# Minibinder swaps against a ChsH2 OB-fold protein

The target was a ChsH2 C-terminal OB-fold domain-containing protein from Nevskiaceae.

Target sequence: MSEPSAPPISKRRSGQVMGGAFVSDPRCVVKGDKVIGVRCAHCRYPTSPPAPWCPACQHREQVEAEFGPGGTVWASTLVQIPVGRWAPPYAMAYIDLDDGPRVIAHLEAPAILAVGTRVNIVGGDDGDLIVRLA

Starting binder: GYSEEVELSLKDIPKNDLISPELLELFLRVFRKHPNYFSENKDKIKVRIRKEKNGKIKIKVIDVEKGKVLYEIEQ

This is the structural model for those sequences.
């Protein structure tokens, strides 16, 4: 039987940013049934969460935009990893929002949805986008 | 139905031709939600990619030491 281990050191230091570890799970901003992002000022390419520059044309100027609530499942996943803040099983999907962009979201129900299924944004949960069957 | 299936290590996923860039992004987003788990177990994880005759893609991410499916994707 192992003793409880100390928490990971990277977050316990006096407010220091992460040393060599990269934090790469961007958090969504949700306003009601819409997710907040940007459109490229040059080509109008939508992004949420915002990238540092337009992924399509690399232009740096972007304008704030709202997206949703309706979208269509592009791919779906059922996750059974036994650690983390979401209890397994939980489901996610890559959703094509009607006006763009493609976003990752948690599904209200812990089940894979078929490609092409209609969903609506219903809110956020600590930076995670939540959708349900339309 | 007939399907094509390959098994890859995690390191080979970015180079794989069976996964579109968009599907790879979904794969990576799950990875990013559990970064400590994947970094600590990377050598024990295999990815099975199955392309069915109808064009459907199914992916299973497996901990081979425990014989357990960690997550699966359908597109």

All structures and binding effects here are model predictions, and experiments might show otherwise.

## Round 1: L26F + R29Y

Carrying L26F + R29Y, the binder formed a stronger predicted interaction than the starting design and became the parent. On binder helix 2, L26 had touched the target's A75 and Y94, and the larger phenylalanine also reached S76, T77, A93 and I104. Binder Y29 kept arginine's contact with target I104, added M92 and hydrogen-bonded to D25. The rings probably covered this largely nonpolar surface better, though this round could not divide the credit.

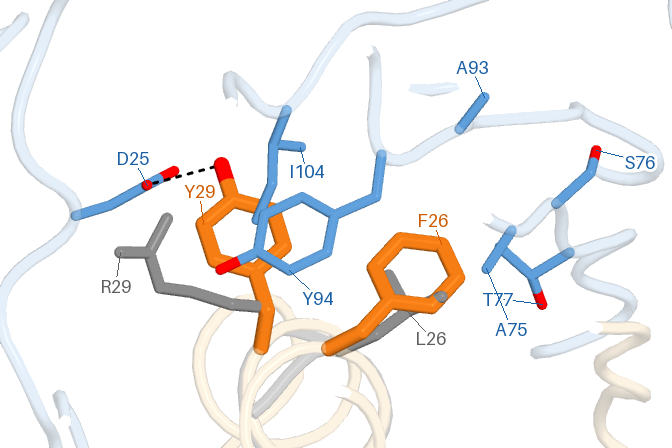
L26F + R29Y near target D25, T77, Y94 and I104, with the old binder overlaid on the new pose, old side chains gray, new ones orange and target residues blue. Here and below, any dashes link polar atoms that lie close in one sampled model; the discussion ignores those that don't recur across predictions.

## Round 2: F26W

Binding-wise, the F26W variant was predicted to be severely impaired, and the parent stayed. Tryptophan gained target M92 but lost S76, and the binder shifted position. The double ring may have been too bulky for a site that suited phenylalanine.

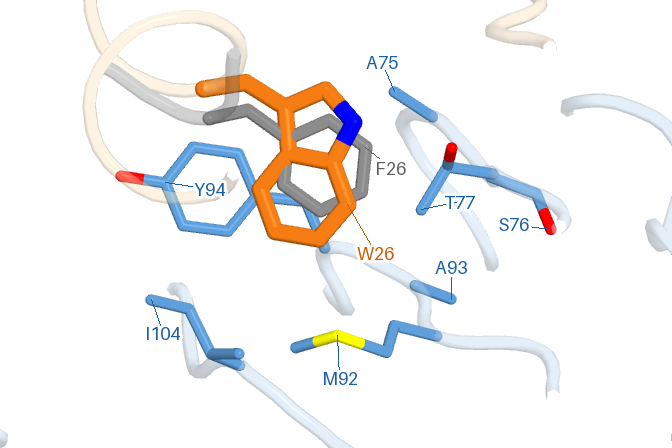
F26W among target S76, M92, Y94 and I104.

## Round 3: E22D

Under E22D, predicted affinity moved upward, and the variant became the parent. This helix 2 residue still lay against target W74 and now formed a salt bridge with R102. The shorter side chain apparently placed the same negative charge where the arginine could pair with it.

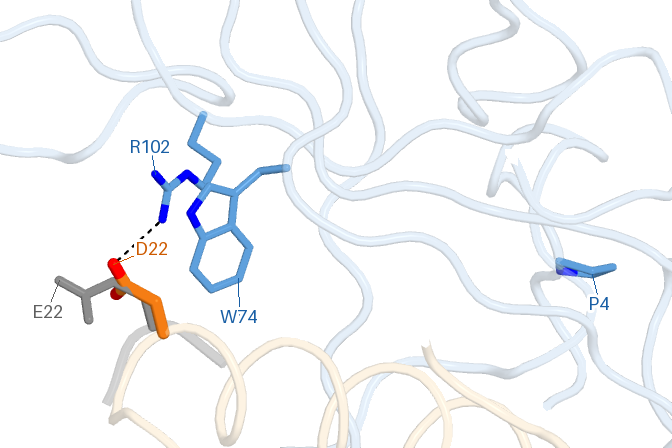
E22D beside target W74 and R102.

## Round 4: K33I

With K33I, the modelled interaction was far weaker than the parent's, so lysine stayed. Binder K33 had rested against target M92, hydrogen-bonded to H106 and formed a salt bridge with D128. Isoleucine only grazed target Y90 and M92, suggesting that this site needed both reach and a charged tip.

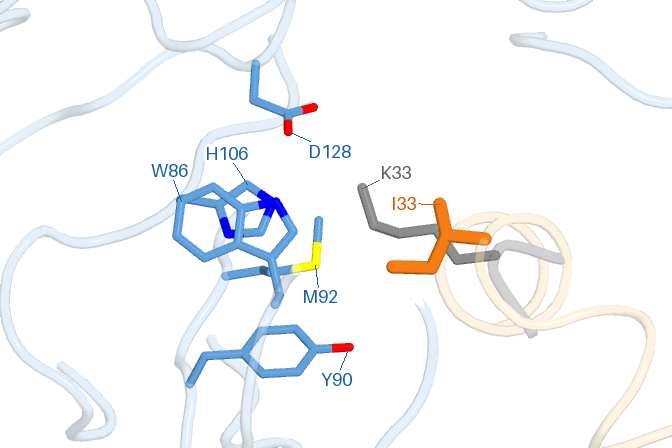
K33I with target Y90, M92, H106 and D128.

## Round 5: F26W + L70Y

Predicted binding of the F26W + L70Y variant was greatly impaired, and neither swap was kept. Binder W26 again traded target S76 for M92, this time also hydrogen-bonding to T77, while binder Y29 lost target M92 and binder K33 lost its bond to target H106. On binder strand 4, Y70 preserved leucine's backbone bond to target Q80 and contact with I81. Given round 2, tryptophan was the likelier cause.

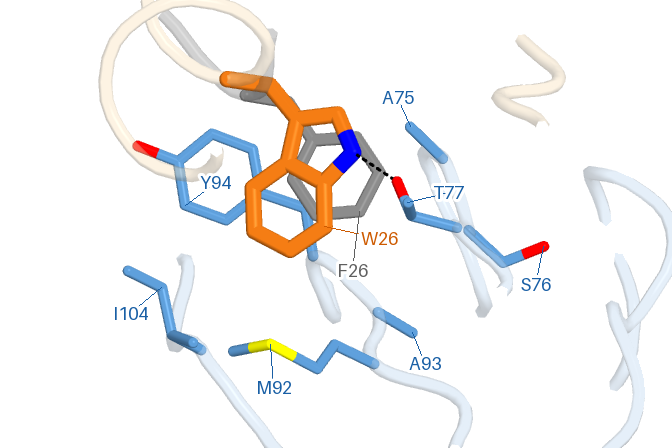
F26W with target T77, M92, Y94 and I104.

## Round 6: Y37M + F38V

Under Y37M + F38V, computed affinity moved downward, and the parent stood. Both aromatic residues, on binder helix 2, had leaned on target I81. Methionine kept that contact, but valine made no lasting contact and the binder shifted. Thinner hydrophobic cover around I81 was a plausible cause, although neither swap was tested alone.

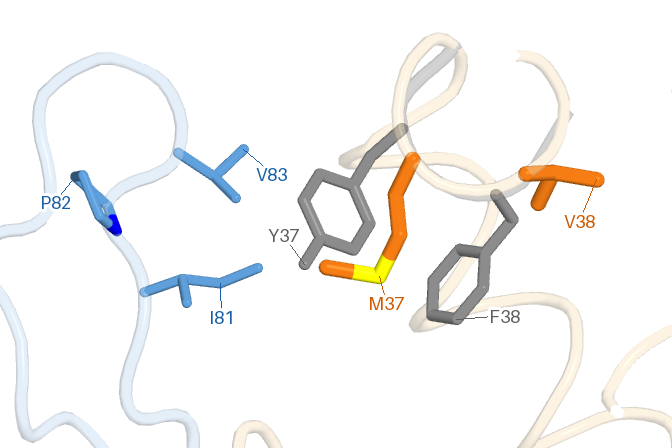
Y37M + F38V beside target I81, P82 and V83.

## Round 7: Y37L + E72N

Carrying Y37L + E72N, the binder was predicted to interact far more weakly, and both swaps were dropped. In the parent, Y37 touched target I81, while binder E72 made backbone-mediated bonds to target T77 and L78 and lay against I112. The variant could not be placed reliably on the target, so its contacts offered no explanation.

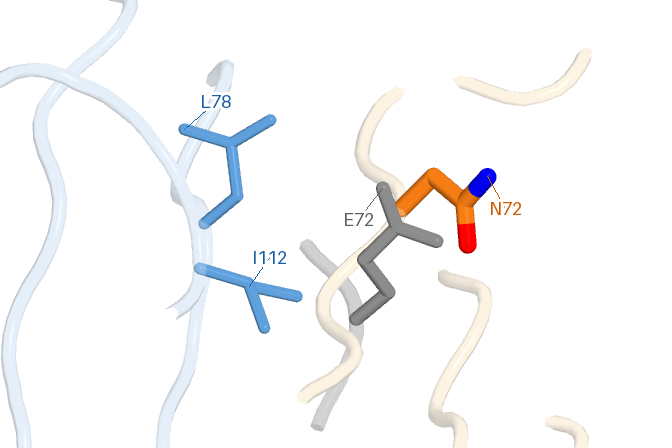
E72N near target L78 and I112, with the variant overlaid on the parent's pose.

## Round 8: V69M + E72D

Binding-wise, V69M + E72D was heavily impaired in the prediction and was set aside. Binder residue 69 only brushed target Q80 before and after. Binder D72 kept the bond to target T77 but lost the backbone pairing with L78 and the contact with I112. Aspartate is shorter and less suited to strands than glutamate, which may have loosened the pairing, though V69M could also have contributed.

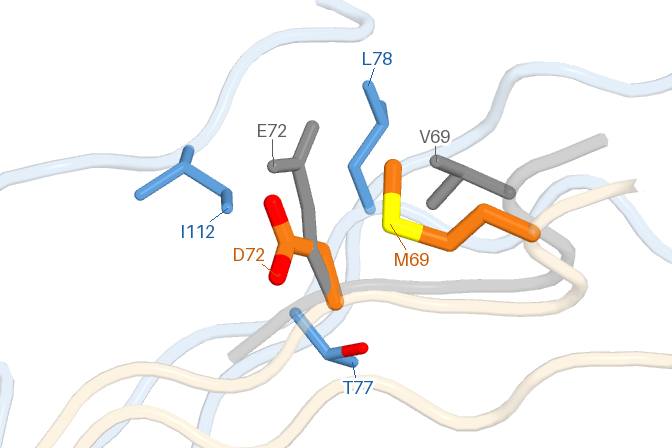
V69M + E72D with target T77, L78 and I112.

## Round 9: R32Y + L70V

Under R32Y + L70V, predicted affinity fell, leaving the parent in place. Binder R32 had skimmed target V23, whereas tyrosine lay against Q16, V17 and M18. Binder V70 retained leucine's contacts with target Q80 and I81. These contacts did not explain the decline.

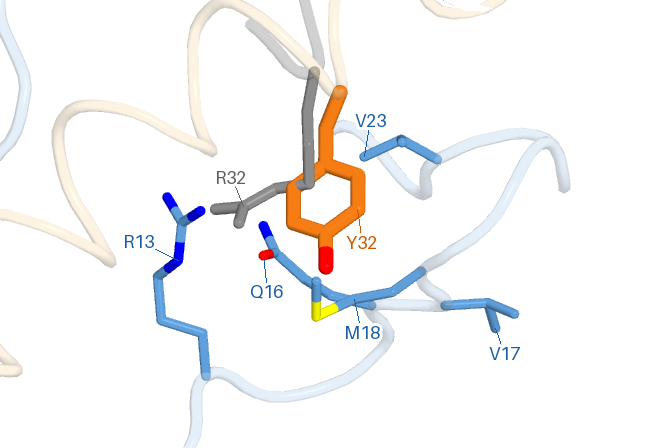
R32Y near target Q16, V17, M18 and V23.

## Round 10: F26Y + E74Q

With F26Y + E74Q, the computed interaction was weaker than the parent's, and neither swap was retained. Binder Y26 hydrogen-bonded to target T77 but lost S76, and binder E72 lost its own bond to T77. Binder Q74 kept glutamate's backbone pairing with target S76 and contact with I112. The new hydroxyl may have competed with the strand for T77, or the lost charge at binder position 74 may have mattered.

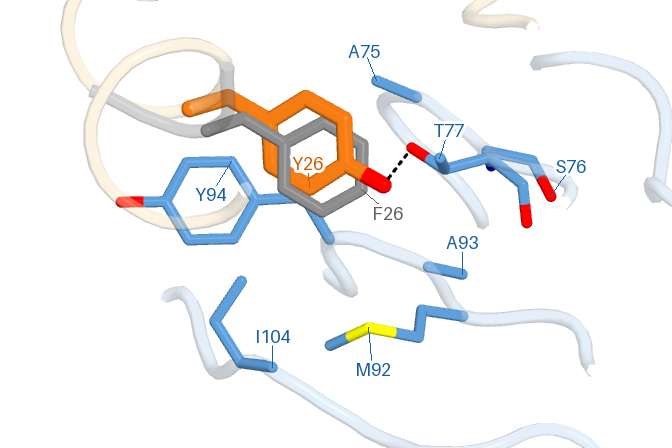
F26Y among target S76, T77, Y94 and I104.

## Round 11: E25A

The E25A variant was sharply impaired in predicted binding and was not kept. At this helix 2 position, glutamate and alanine alike made only glancing contact with target Y94, so the contacts left the loss unexplained.

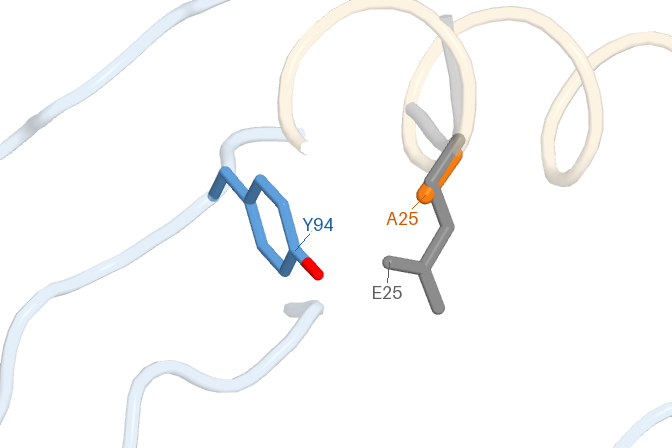
E25A beside target Y94.

## Round 12: E25Q

Under E25Q, modelled affinity dropped steeply, and the parent remained. Contact with target Y94 stayed marginal. Because glutamine is about the size of glutamate but neutral, the result suggested a role for the negative charge.

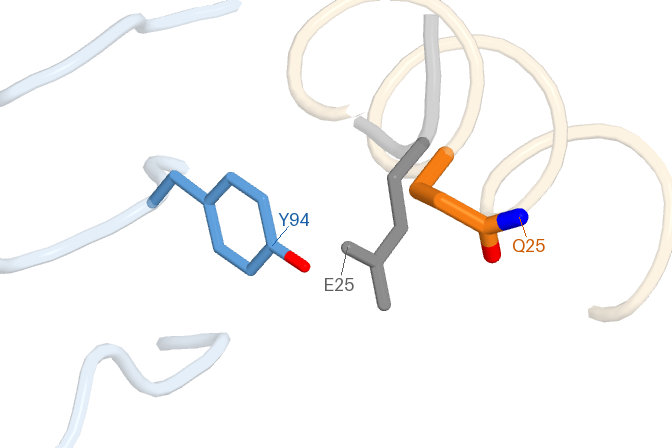
E25Q beside target Y94.

## Round 13: E25I

Carrying E25I, the binder formed a much weaker predicted interaction, so glutamate stayed. Isoleucine likewise scarcely met target Y94, while the binder moved and its H34 lost a bond to the target's V83 backbone. Small, polar and hydrophobic replacements had all fared badly, consistent with a need for charge, although no salt bridge was seen.

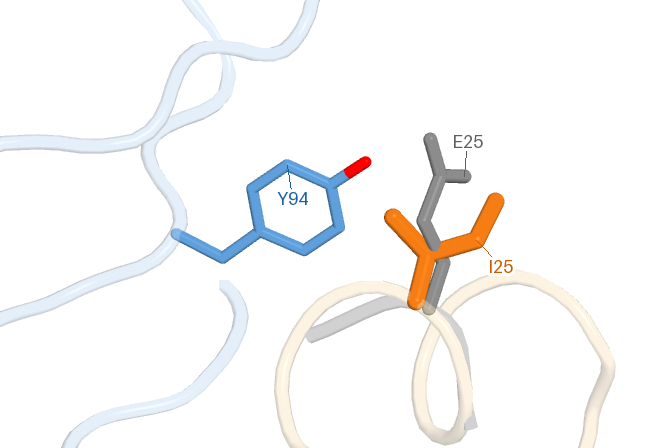
E25I beside target Y94.

## Round 14: D22E + H34Q

Binding-wise, the D22E + H34Q variant was predicted to be impaired, and it was discarded. Binder E22 lost the salt bridge to target R102. Binder Q34 still touched target I81 and V83, but exchanged histidine's bonds to Y90 and the V83 backbone for one to the P82 backbone. Undoing round 3 could have explained the loss, leaving the effect of H34Q uncertain.

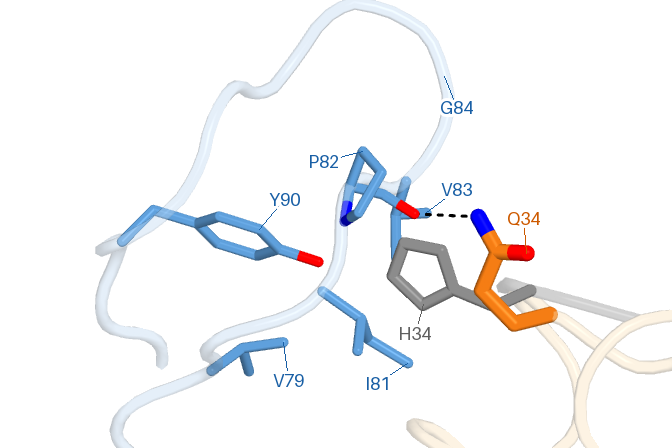
H34Q with target I81, P82, V83 and Y90.

## Round 15: K33R

Under K33R, predicted affinity did not move appreciably, and the parent kept lysine. Arginine reproduced the contact with target M92, the hydrogen bond to H106 and the salt bridge with D128. Either long, positive side chain seemed to serve.

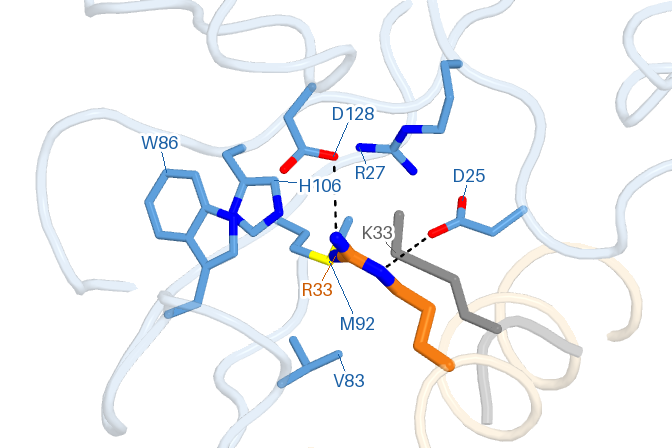
K33R with target M92, H106 and D128.

## Round 16: K33R + P35Y

Carrying K33R + P35Y, the binder formed a stronger modelled interaction and became the parent. Binder R33 held lysine's contacts and added target V83, despite nearing the target's positively charged R27. The binder settled differently, its H34 losing the bond to target V83 and its E72 losing target I112.

Neither proline nor tyrosine at binder position 35 engaged the target consistently, yet K33R alone had been neutral. That pointed to P35Y, by itself or together with arginine. Removing proline's backbone constraint may have let helix 2 adjust.

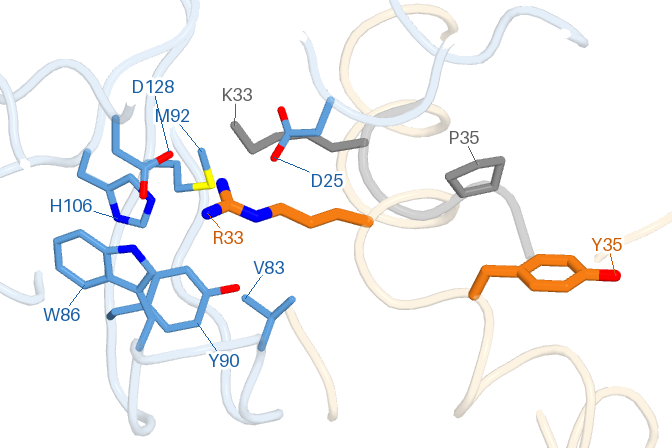
K33R + P35Y with target V83, M92, H106 and D128.

## Round 17: F26L + R33K

Predicted binding of the F26L + R33K variant was impaired, and the parent was retained. Binder L26 reached only target A75 and Y94, while binder K33 kept target M92 and H106 but lost V83 and the D128 salt bridge. Either loss could have mattered, and new contacts along binder strand 4 evidently did not compensate.

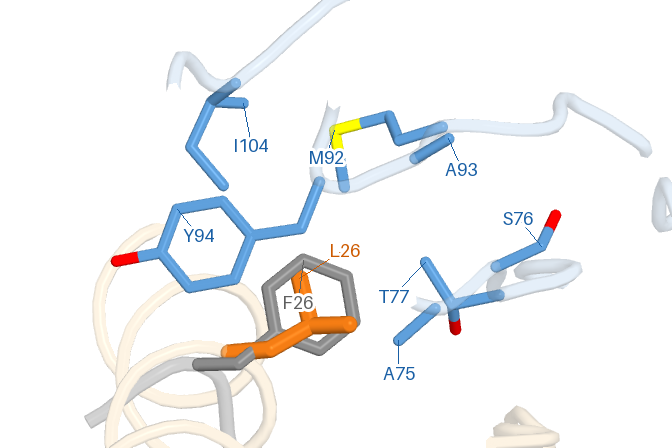
F26L among target A75, T77, Y94 and I104.

## The design with E22D + L26F + R29Y + K33R + P35Y

The best design came from round 16. It was predicted to bind far better than the start, with a confidently modelled interface.

Final binder: GYSEEVELSLKDIPKNDLISPDLLEFFLYVFRRHYNYFSENKDKIKVRIRKEKNGKIKIKVIDVEKGKVLYEIEQ

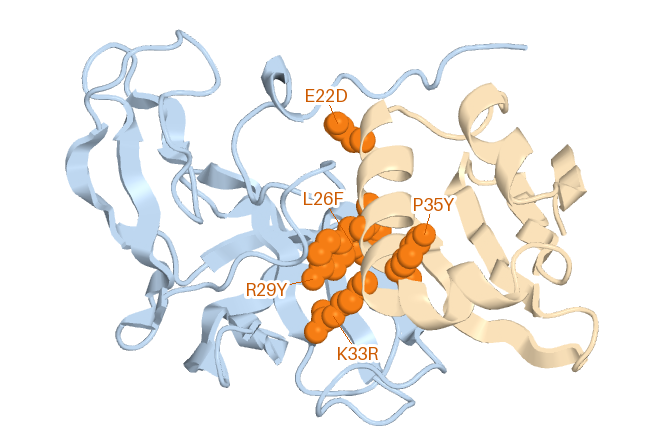
The final complex, with the target pale blue, the binder pale orange and side chains changed from the start as orange spheres.

## What the target wants from a binder

The predictions favored a helix covering the target's sheet, alongside a strand whose residues 70, 72 and 74 paired with the backbone of target Q80, L78 and S76. On the helix, phenylalanine suited position 26, over target A75, Y94 and I104, with binder Y29 beside it. Charged anchors flanked these rings: binder D22 for target R102, and lysine or arginine at 33 for target D128 and H106. Binder H34, Y37 and F38 surrounded target I81. Binder E25 was strongly favored despite modest contact, though it hydrogen-bonded to target Y94 in the final model, and binder Y35 helped in the presence of R33.

In the binder, the predictions argued most clearly against tryptophan at 26, isoleucine at 33 and neutral residues at 25. Paired swaps also cautioned, less conclusively, against leucine or tyrosine at 26, smaller side chains at 37 and 38, and aspartate or asparagine in place of E72.